# Mutating a nanobody against a bacterial ACT domain-containing protein

The target is a bacterial ACT domain-containing protein: MLLTSSYNMYFYVFFKNNTTGMFSRILNQIERFGFKVKSIEDISAFADKDYVEIYIHVVEDIGIAKKVENKIKKIIDVIDCQFILKIK

The starting nanobody, numbered sequentially along its chain: QVQLVESGGGLVQAGDSLRLACAASGITGEILAVGWFRQAPGKEREYIARIVVLVDRAYYADSVKGRYTISRDNAKNTAYLQMNSLKPEDTANYYCAALLRPRGGGETEKEVYWGQGTQVTVSS

In silico complex, binder last:
């Protein structure tokens, strides 16, 4: 039984969206390592002007999620990133 | 009906601490984030801090970083703002806000609910 059948999986990303291509850079890290993106939810209601908060819903194995999390955190203007498991 | 009620404001001296509370009632959906804002007379409302519920992580505006701490008590549907080392420039009306996804609503049916505010006055 795969862990993915009992959980929804997300990358939370908090970043400053002041340069072209921020979404592409973030999504590239996720997809490059084999995660399939299911959807993106914008939750930026409280963020300062020019800042974005999103949940990126994915459907892949979490075995390398920490590596991808760390790669996203290294992108310039990304403030925070966290991989999340939420029980269905 | 969703209601947010702030408490804990008052008059204090510079260097003092205060703890604000934001109690939520009438919640009929999912709380996605809780935040604190402030507004001084003649100024625009200023973001201070927020908790993103799913990640259970707090984020702060630079103006209060290191002095303020936001937290939540899930059992009481209450958020707190601990304010230390208060300065006269922290004088403002303080508001909490919650981002809610209503029961039965889709991802695009989120709304922000605001409290009525609690006054904090810091004397020099």
């Amino acid at each position: 039984m795969l862990l993915t059948s009992s959980y929804n999986m997300y990358f939370y990303v908090f970043f400053k969206n002041n340069t072209t291509g921020m979404f592409s850079r973030i999504l590239n890290q996720i997809e490059r390592f084999g995660f399939k993106v299911k959807s993106i939810e914008d939750i930026s209601a409280f963020a300062d002007k020019d800042y974005v908060e999103i949940y990126i819903h994915v459907v892949e194995d979490i075995g390398i999620a920490k590596k991808v999390e760390n790669k996203i955190k290294k992108i310039i203007d990304v403030i925070d990133c966290q991989f999340i498991l939420k029980i269905k | 009906q969703v209601q947010l009620v702030e408490s804990g404001g008052g008059l204090v001296q510079a260097g003092d601490s205060l703890r604000l509370a934001c109690a939520a009632s009438g919640i009929t959906g999912e709380i996605l984030a809780v935040g604190w804002f402030r507004q001084a007379p003649g100024k625009e409302r200023e973001y201070i801090a927020r908790i993103v519920v799913l990640v259970d992580r707090a984020y702060y505006a630079d103006s209060v970083k290191g002095r303020y701490t936001i937290s939540r008590d899930n059992a009481k549907n209450t958020a707190y703002l601990q304010m230390n080392s208060l300065k006269p420039e922290d004088t403002a009306n303080y508001y909490c806000a919650a981002l809610l996804r209503p029961r039965g609503g889709g991802e695009t049916e989120k709304e922000v609910y605001w409290g009525q505010g609690t006054q904090v006055t810091v004397s020099s």

Everything said here about structure and binding comes from computed predictions, not measurements.

Trial 1. Two CDR3 residues change: R to I at position 101 and V to F at position 112. R101 forms a salt bridge with target E41, and V112 rests against target F46. The pair is predicted to be strongly deleterious, so the starting design remains the template, the best design so far. No reliable binding mode emerges. The lost charge pairing, crowding of F46, or both could be responsible.

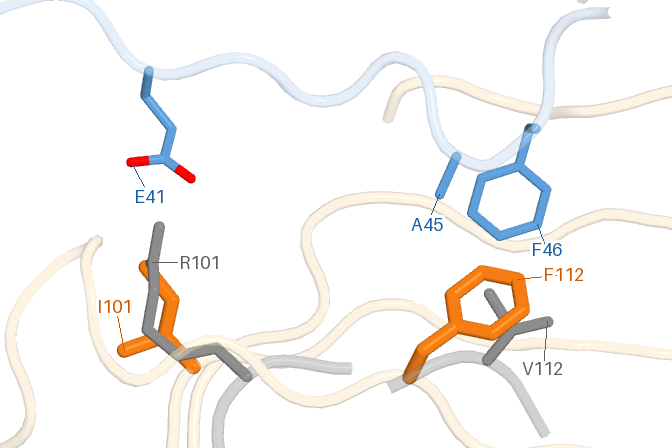
R to I at 101 and V to F at 112 near target E41, A45 and F46, with old side chains gray, new ones orange and target residues blue. These views use one predicted model apiece and draw its polar contacts as dashes; the description keeps to bonds found in a majority of the models.

Trial 2. In CDR2, the mutation is Y to F at position 59. The tyrosine lies against target Y12 and F14 and hydrogen bonds to target D80. Predicted affinity is far lower, and the template stands. The complex can no longer be modelled with confidence. Since phenylalanine lacks only the hydroxyl, the bond to D80 probably helps anchor the nanobody.

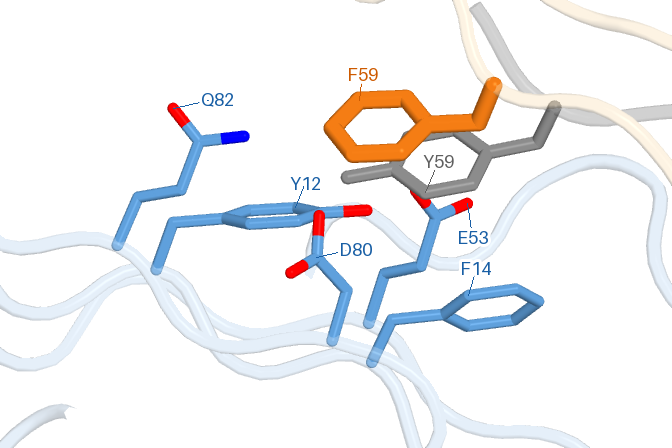
Y to F at 59, with target Y12, F14 and D80.

Trial 3. Y to W at position 59 comes with V to M at position 112, replacing the tyrosine that bonds to target D80 and the valine beside target F46. This is expected to hurt, and neither is kept. W59 touches target F14 and Y51 but loses Y12 and D80, while M112 reaches target A45 as well as F46. Binder Y47 gains contact with F46, but binder L54 and E107 stop packing against target Y10 and E41, respectively. The added nonpolar contact may partly offset the missing hydrogen bond.

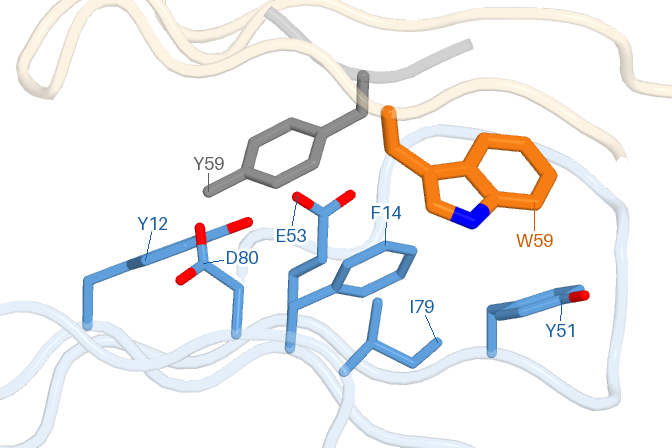
Y to W at 59, with target Y12, F14, Y51 and D80.

Trial 4. L to K at position 32, in CDR1, accompanies Y to F at position 59. L32 only grazes target E41 and Y55, while Y59 bonds to target D80. The combination is expected to reduce affinity sharply and is dropped. No convincing complex forms, but F59 does that alone, so we learn little about the lysine.

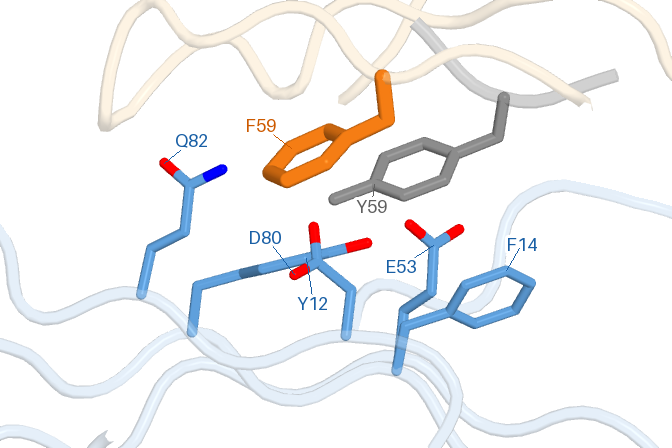
Y to F at 59, beside target Y12, F14 and D80.

Trial 5. The mutation is A to Q at position 33, where the small CDR1 side chain touches target F46. It is predicted to be beneficial, and this design becomes the template. Q33 keeps the F46 contact and adds hydrogen bonds to target E53 and the backbone of target I43. Glutamine's amide can both donate and accept hydrogen bonds, and it apparently reaches polar partners that alanine cannot use.

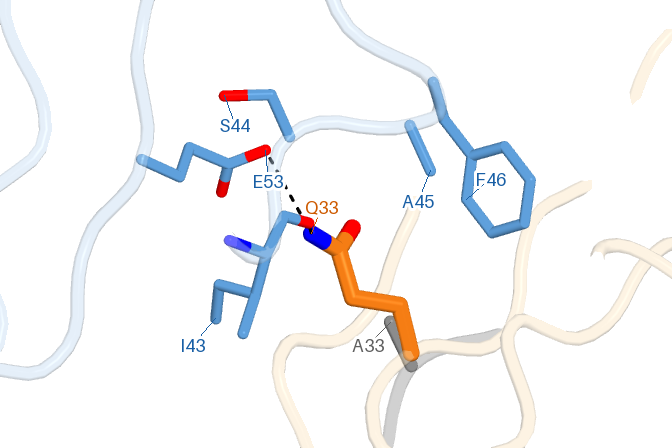
A to Q at 33, with target I43, F46 and E53.

Trial 6. In CDR3, we have E to S at position 107. The glutamate has no consistent contact with the target in the current template. The mutation is predicted to be neutral and is not adopted. S107 merely brushes target E41, suggesting that this position is too peripheral for the loss of its charge to matter much.

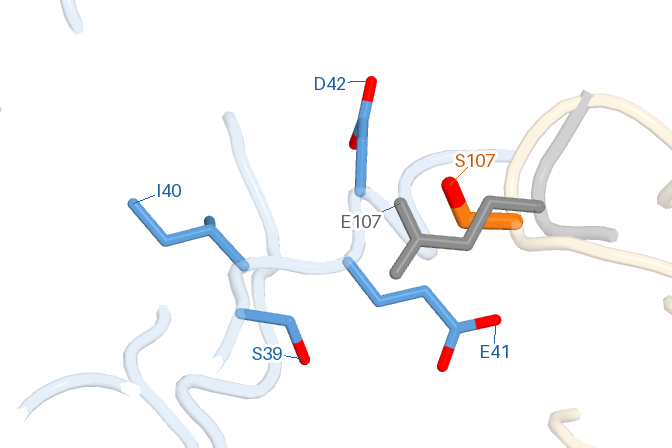
E to S at 107, near target E41 and D42.

Trial 7. Y to F at position 59 is paired with L to R at position 99. Y59 contacts target F14 and bonds to D80, while L99, in CDR3, lies on target I43 and A45. Predicted affinity falls steeply, leaving the template unchanged. The nanobody has no dependable placement. A charge may suit that nonpolar patch poorly, but F59 could explain the result by itself.

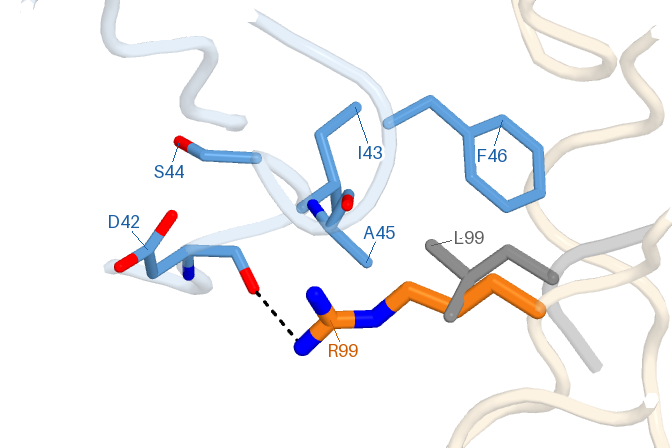
L to R at 99, with target I43, A45 and F46.

Trial 8. CDR2 receives L to R at position 54 and R to V at position 57. L54 packs against target Y10, Y55, I84 and K86, while R57 forms a salt bridge with target D80 and touches Q82. Together they are expected to enhance affinity, and both enter the template. R54 retains the contacts with Y10, Y55 and K86, and V57 retains Q82. Binder R101 no longer sits near the like charge of K86, but R54 now does, and the D80 salt bridge is gone. The contacts do not clearly explain the gain, and neither mutation can be credited separately.

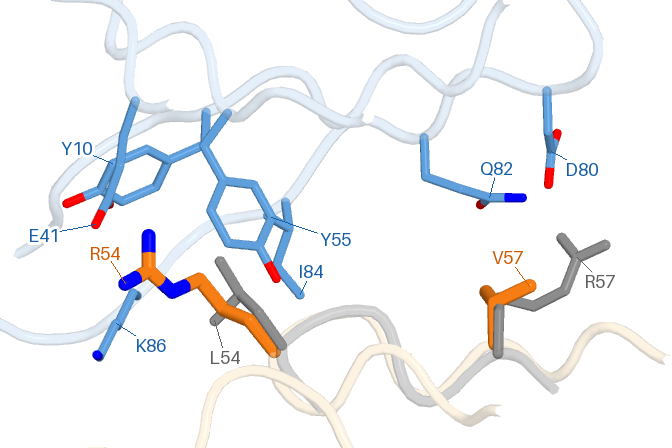
L to R at 54 and R to V at 57, with target Y10, Y55, D80, Q82, I84 and K86.

Trial 9. Next is V to Y at position 57, where valine sits against target Q82. This is expected to hurt badly, and the valine stays. Y57 makes only glancing contact with target D80 and Q82. A rigid ring may fit here less easily than compact valine or flexible arginine, though the size of the loss is hard to explain from contacts alone.

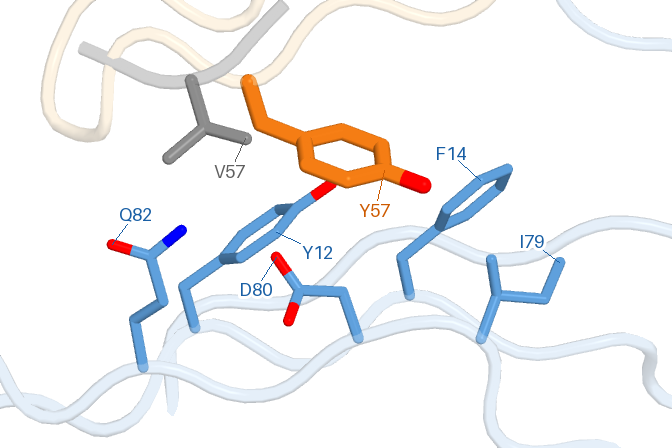
V to Y at 57, with target D80 and Q82.

Trial 10. The mutations are R to K at position 50 and R to Y at position 54, both in CDR2. R50 touches target F14 and F46 and forms a salt bridge with E53, while R54 lies against target Y10, Y55 and K86. Predicted affinity is lower, so both arginines remain. K50 preserves the same partners, and Y54 adds target I84 while removing the like charge beside K86. Binder V52 gains contact with target Y55, and binder V57 loses Q82. These modest shifts offer no clear reason for the decline.

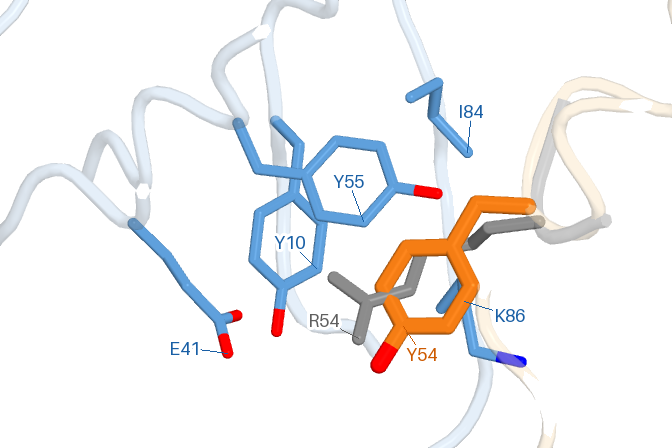
R to Y at 54, with target Y10, Y55, I84 and K86.

Trial 11. R to G at position 54 is combined with A to M at position 97. The arginine rests on target Y10, Y55 and K86, and the CDR3 alanine on target F46. The result is predicted to be highly deleterious and is set aside. No trustworthy complex is found. Glycine gives up side-chain packing and may loosen CDR2, while methionine may be too large beside F46.

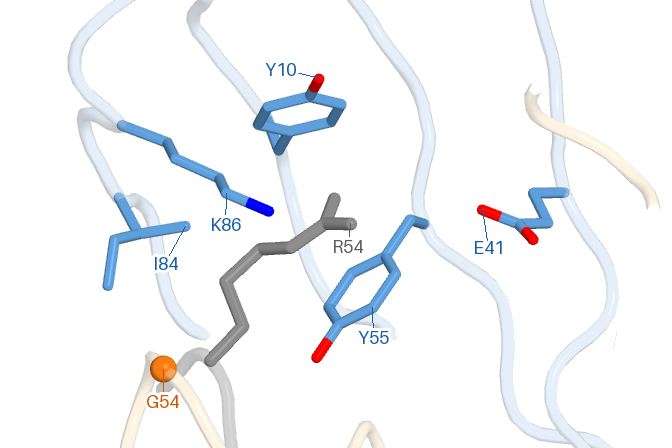
R to G at 54, overlaid on the template's pose, with target Y10, Y55 and K86.

Trial 12. V to P at position 55 comes with L to Y at position 99. Binder V55 contacts target Y12, Q82 and I84, and L99 contacts target I43 and A45. The pair is expected to help and joins the template. P55 keeps the valine's partners, while Y99 extends to target F46. Nearby, binder L32 now packs against I43, and binder R50 trades target F14 for A47. Binder R54 gives up packing on target Y10 and Y55 but gains a backbone hydrogen bond to the latter. Proline may steady CDR2 and tyrosine may cover the nonpolar loop more fully, though their contributions cannot be separated.

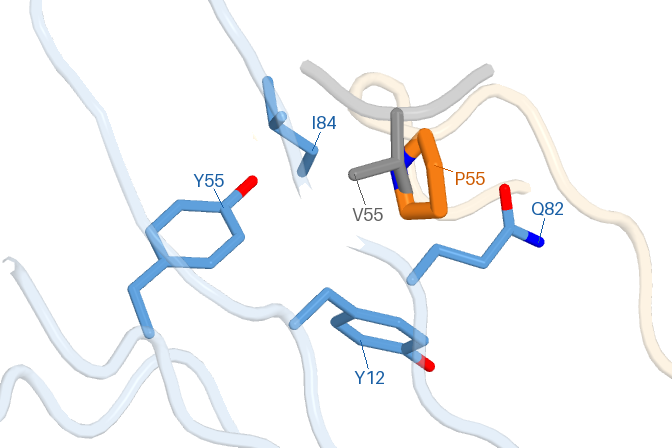
V to P at 55, with target Y12, Q82 and I84.

Trial 13. The mutation is Y to L at position 59, whose tyrosine now hydrogen bonds to target Y12 and D80 and touches F14. Predicted affinity is much lower, and the template keeps its tyrosine. The model settles on no credible arrangement. Leucine offers neither a hydroxyl nor a ring, so nonpolar bulk alone seems insufficient here.

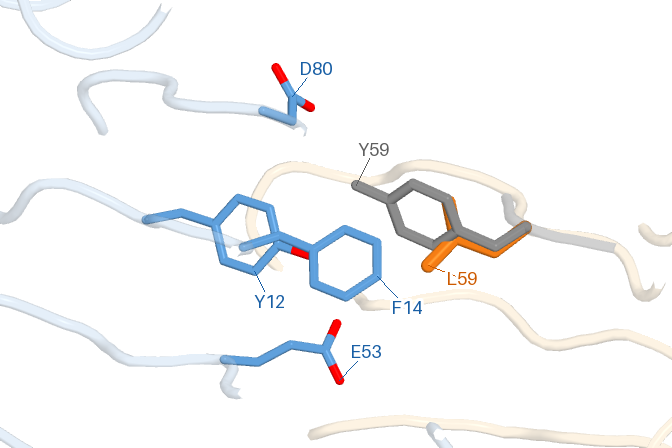
Y to L at 59, overlaid on the template's pose, with target Y12, F14 and D80.

Trial 14. G to L at position 35 accompanies R to F at position 101. G35, in CDR1, scarcely contacts target F46, while R101 pairs with target E41 and is again near the positive K86. The mutations are expected to reduce affinity greatly and are discarded. The binding mode becomes uncertain. Leucine may crowd F46, and phenylalanine cannot replace the salt bridge, so either could be the cause.

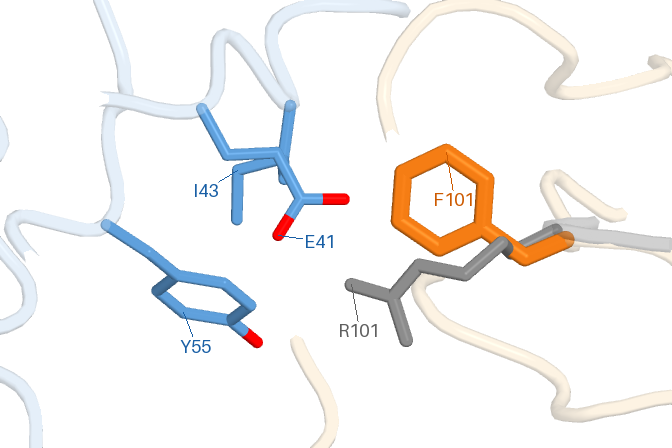
R to F at 101, overlaid on the template's pose, with target E41, I43 and Y55.

Trial 15. Here the changes are P to H at position 55 and Y to F at position 99. The proline sits against target Y12, Q82 and I84, and the tyrosine covers target I43, A45 and F46. This is predicted to be severely deleterious, and the template is retained. No well-defined complex results. Histidine may be too large or polar for a spot that accepts valine and proline, though the lost hydroxyl at 99 could also matter.

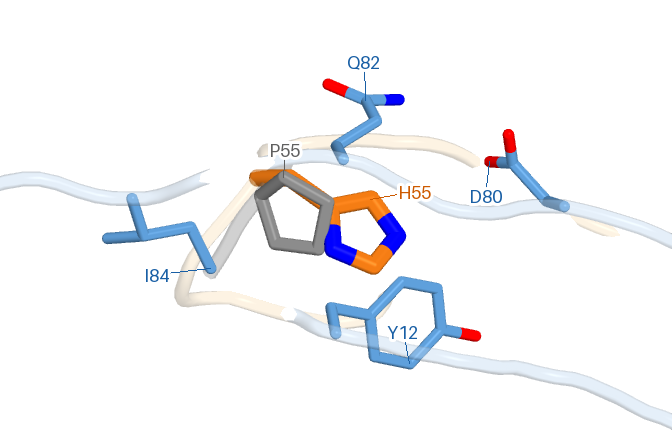
P to H at 55, overlaid on the template's pose, with target Y12, Q82 and I84.

Trial 16. R to M at position 50 is paired with A to V at position 98. R50 touches target F46 and A47 and pairs with E53, while A98, in CDR3, only skims F46. Predicted affinity drops a long way, and neither carries forward. The nanobody cannot be placed reliably. Methionine would leave E53 without its positive partner, a plausible cause, although the branched valine might also disturb CDR3.

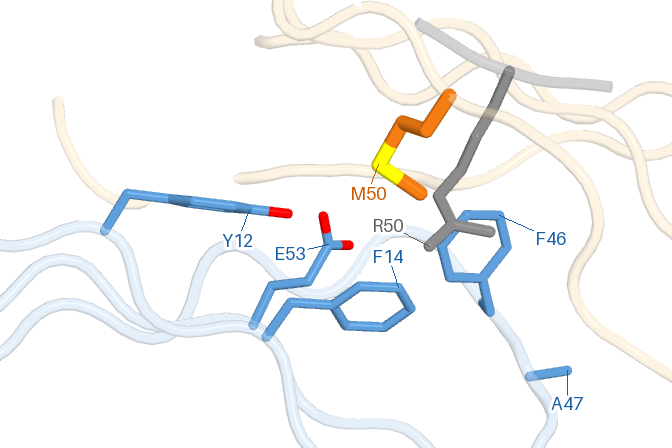
R to M at 50, with target F46, A47 and E53.

Trial 17. The single mutation is G to F at position 35, where glycine lies at the edge of contact with target F46. It is expected to hurt considerably, so glycine stays. As when leucine was placed here, no confident complex appears. Having no side chain at 35 probably leaves room for the target's ring or for the nanobody's own packing.

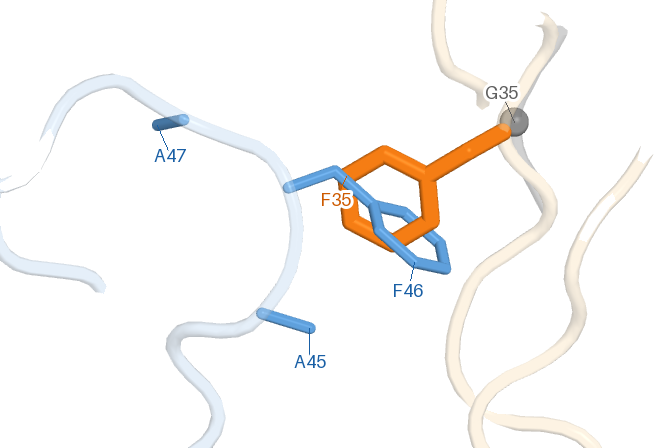
G to F at 35, overlaid on the template's pose, with target A45, F46 and A47.

Trial 18. The mutation is Y to R at position 99, replacing the ring that covers target I43, A45 and F46. It is predicted to be strongly deleterious and is not kept. The modelled interface loses its definition. With arginine now tested alone, the likely reading is that this nonpolar patch accommodates leucine or tyrosine much better than a charged group.

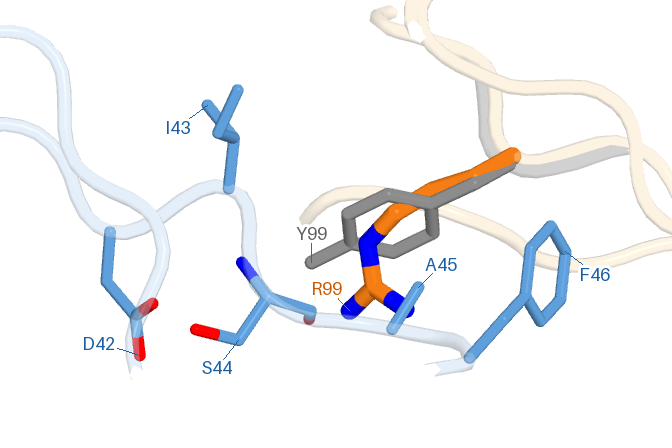
Y to R at 99, overlaid on the template's pose, with target I43, A45 and F46.

The best design overall is the template from trial 12, carrying Q33, R54, P55, V57 and Y99. Its predicted affinity is far higher than the starting design's, and its interface is modelled with confidence.

Its sequence is: QVQLVESGGGLVQAGDSLRLACAASGITGEILQVGWFRQAPGKEREYIARIVVRPDVAYYADSVKGRYTISRDNAKNTAYLQMNSLKPEDTANYYCAAYLRPRGGGETEKEVYWGQGTQVTVSS

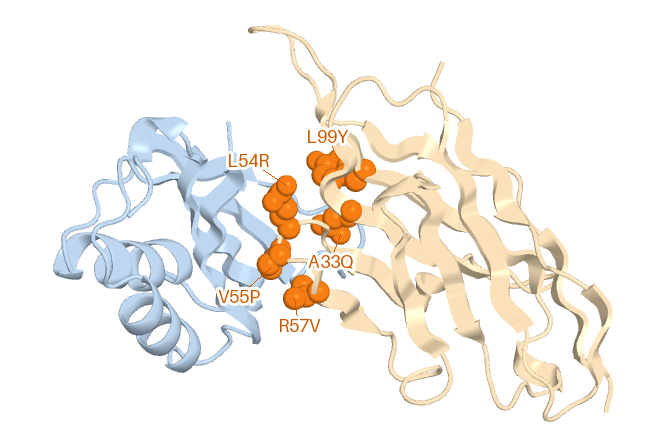
The final complex, with the target pale blue, the nanobody pale orange and side chains that differ from the start as orange spheres.

The predictions favor a binder that surrounds target F46 and its loop, here with F37, A97, Y99 and V112. Position 99 suits a large, uncharged side chain, and glutamine at 33 adds hydrogen bonds to the target's I43 backbone and E53. On the neighboring strands, they favor tyrosine at 59, bonding to target Y12 and D80, and a compact nonpolar residue at 55 against target Y12, Q82 and I84. Arginine at 54 and valine at 57 are favored as a pair.

The best model also keeps complementary charges: binder R50 with target E53, binder R101 and K110 with target E41, and binder E30 with target K86. The predictions argue against replacing Y59, adding bulk at 35, or placing tyrosine at 57 or arginine at 99. Removing the positive charge at 50 or 101 also looks risky, though that evidence comes only from paired mutations.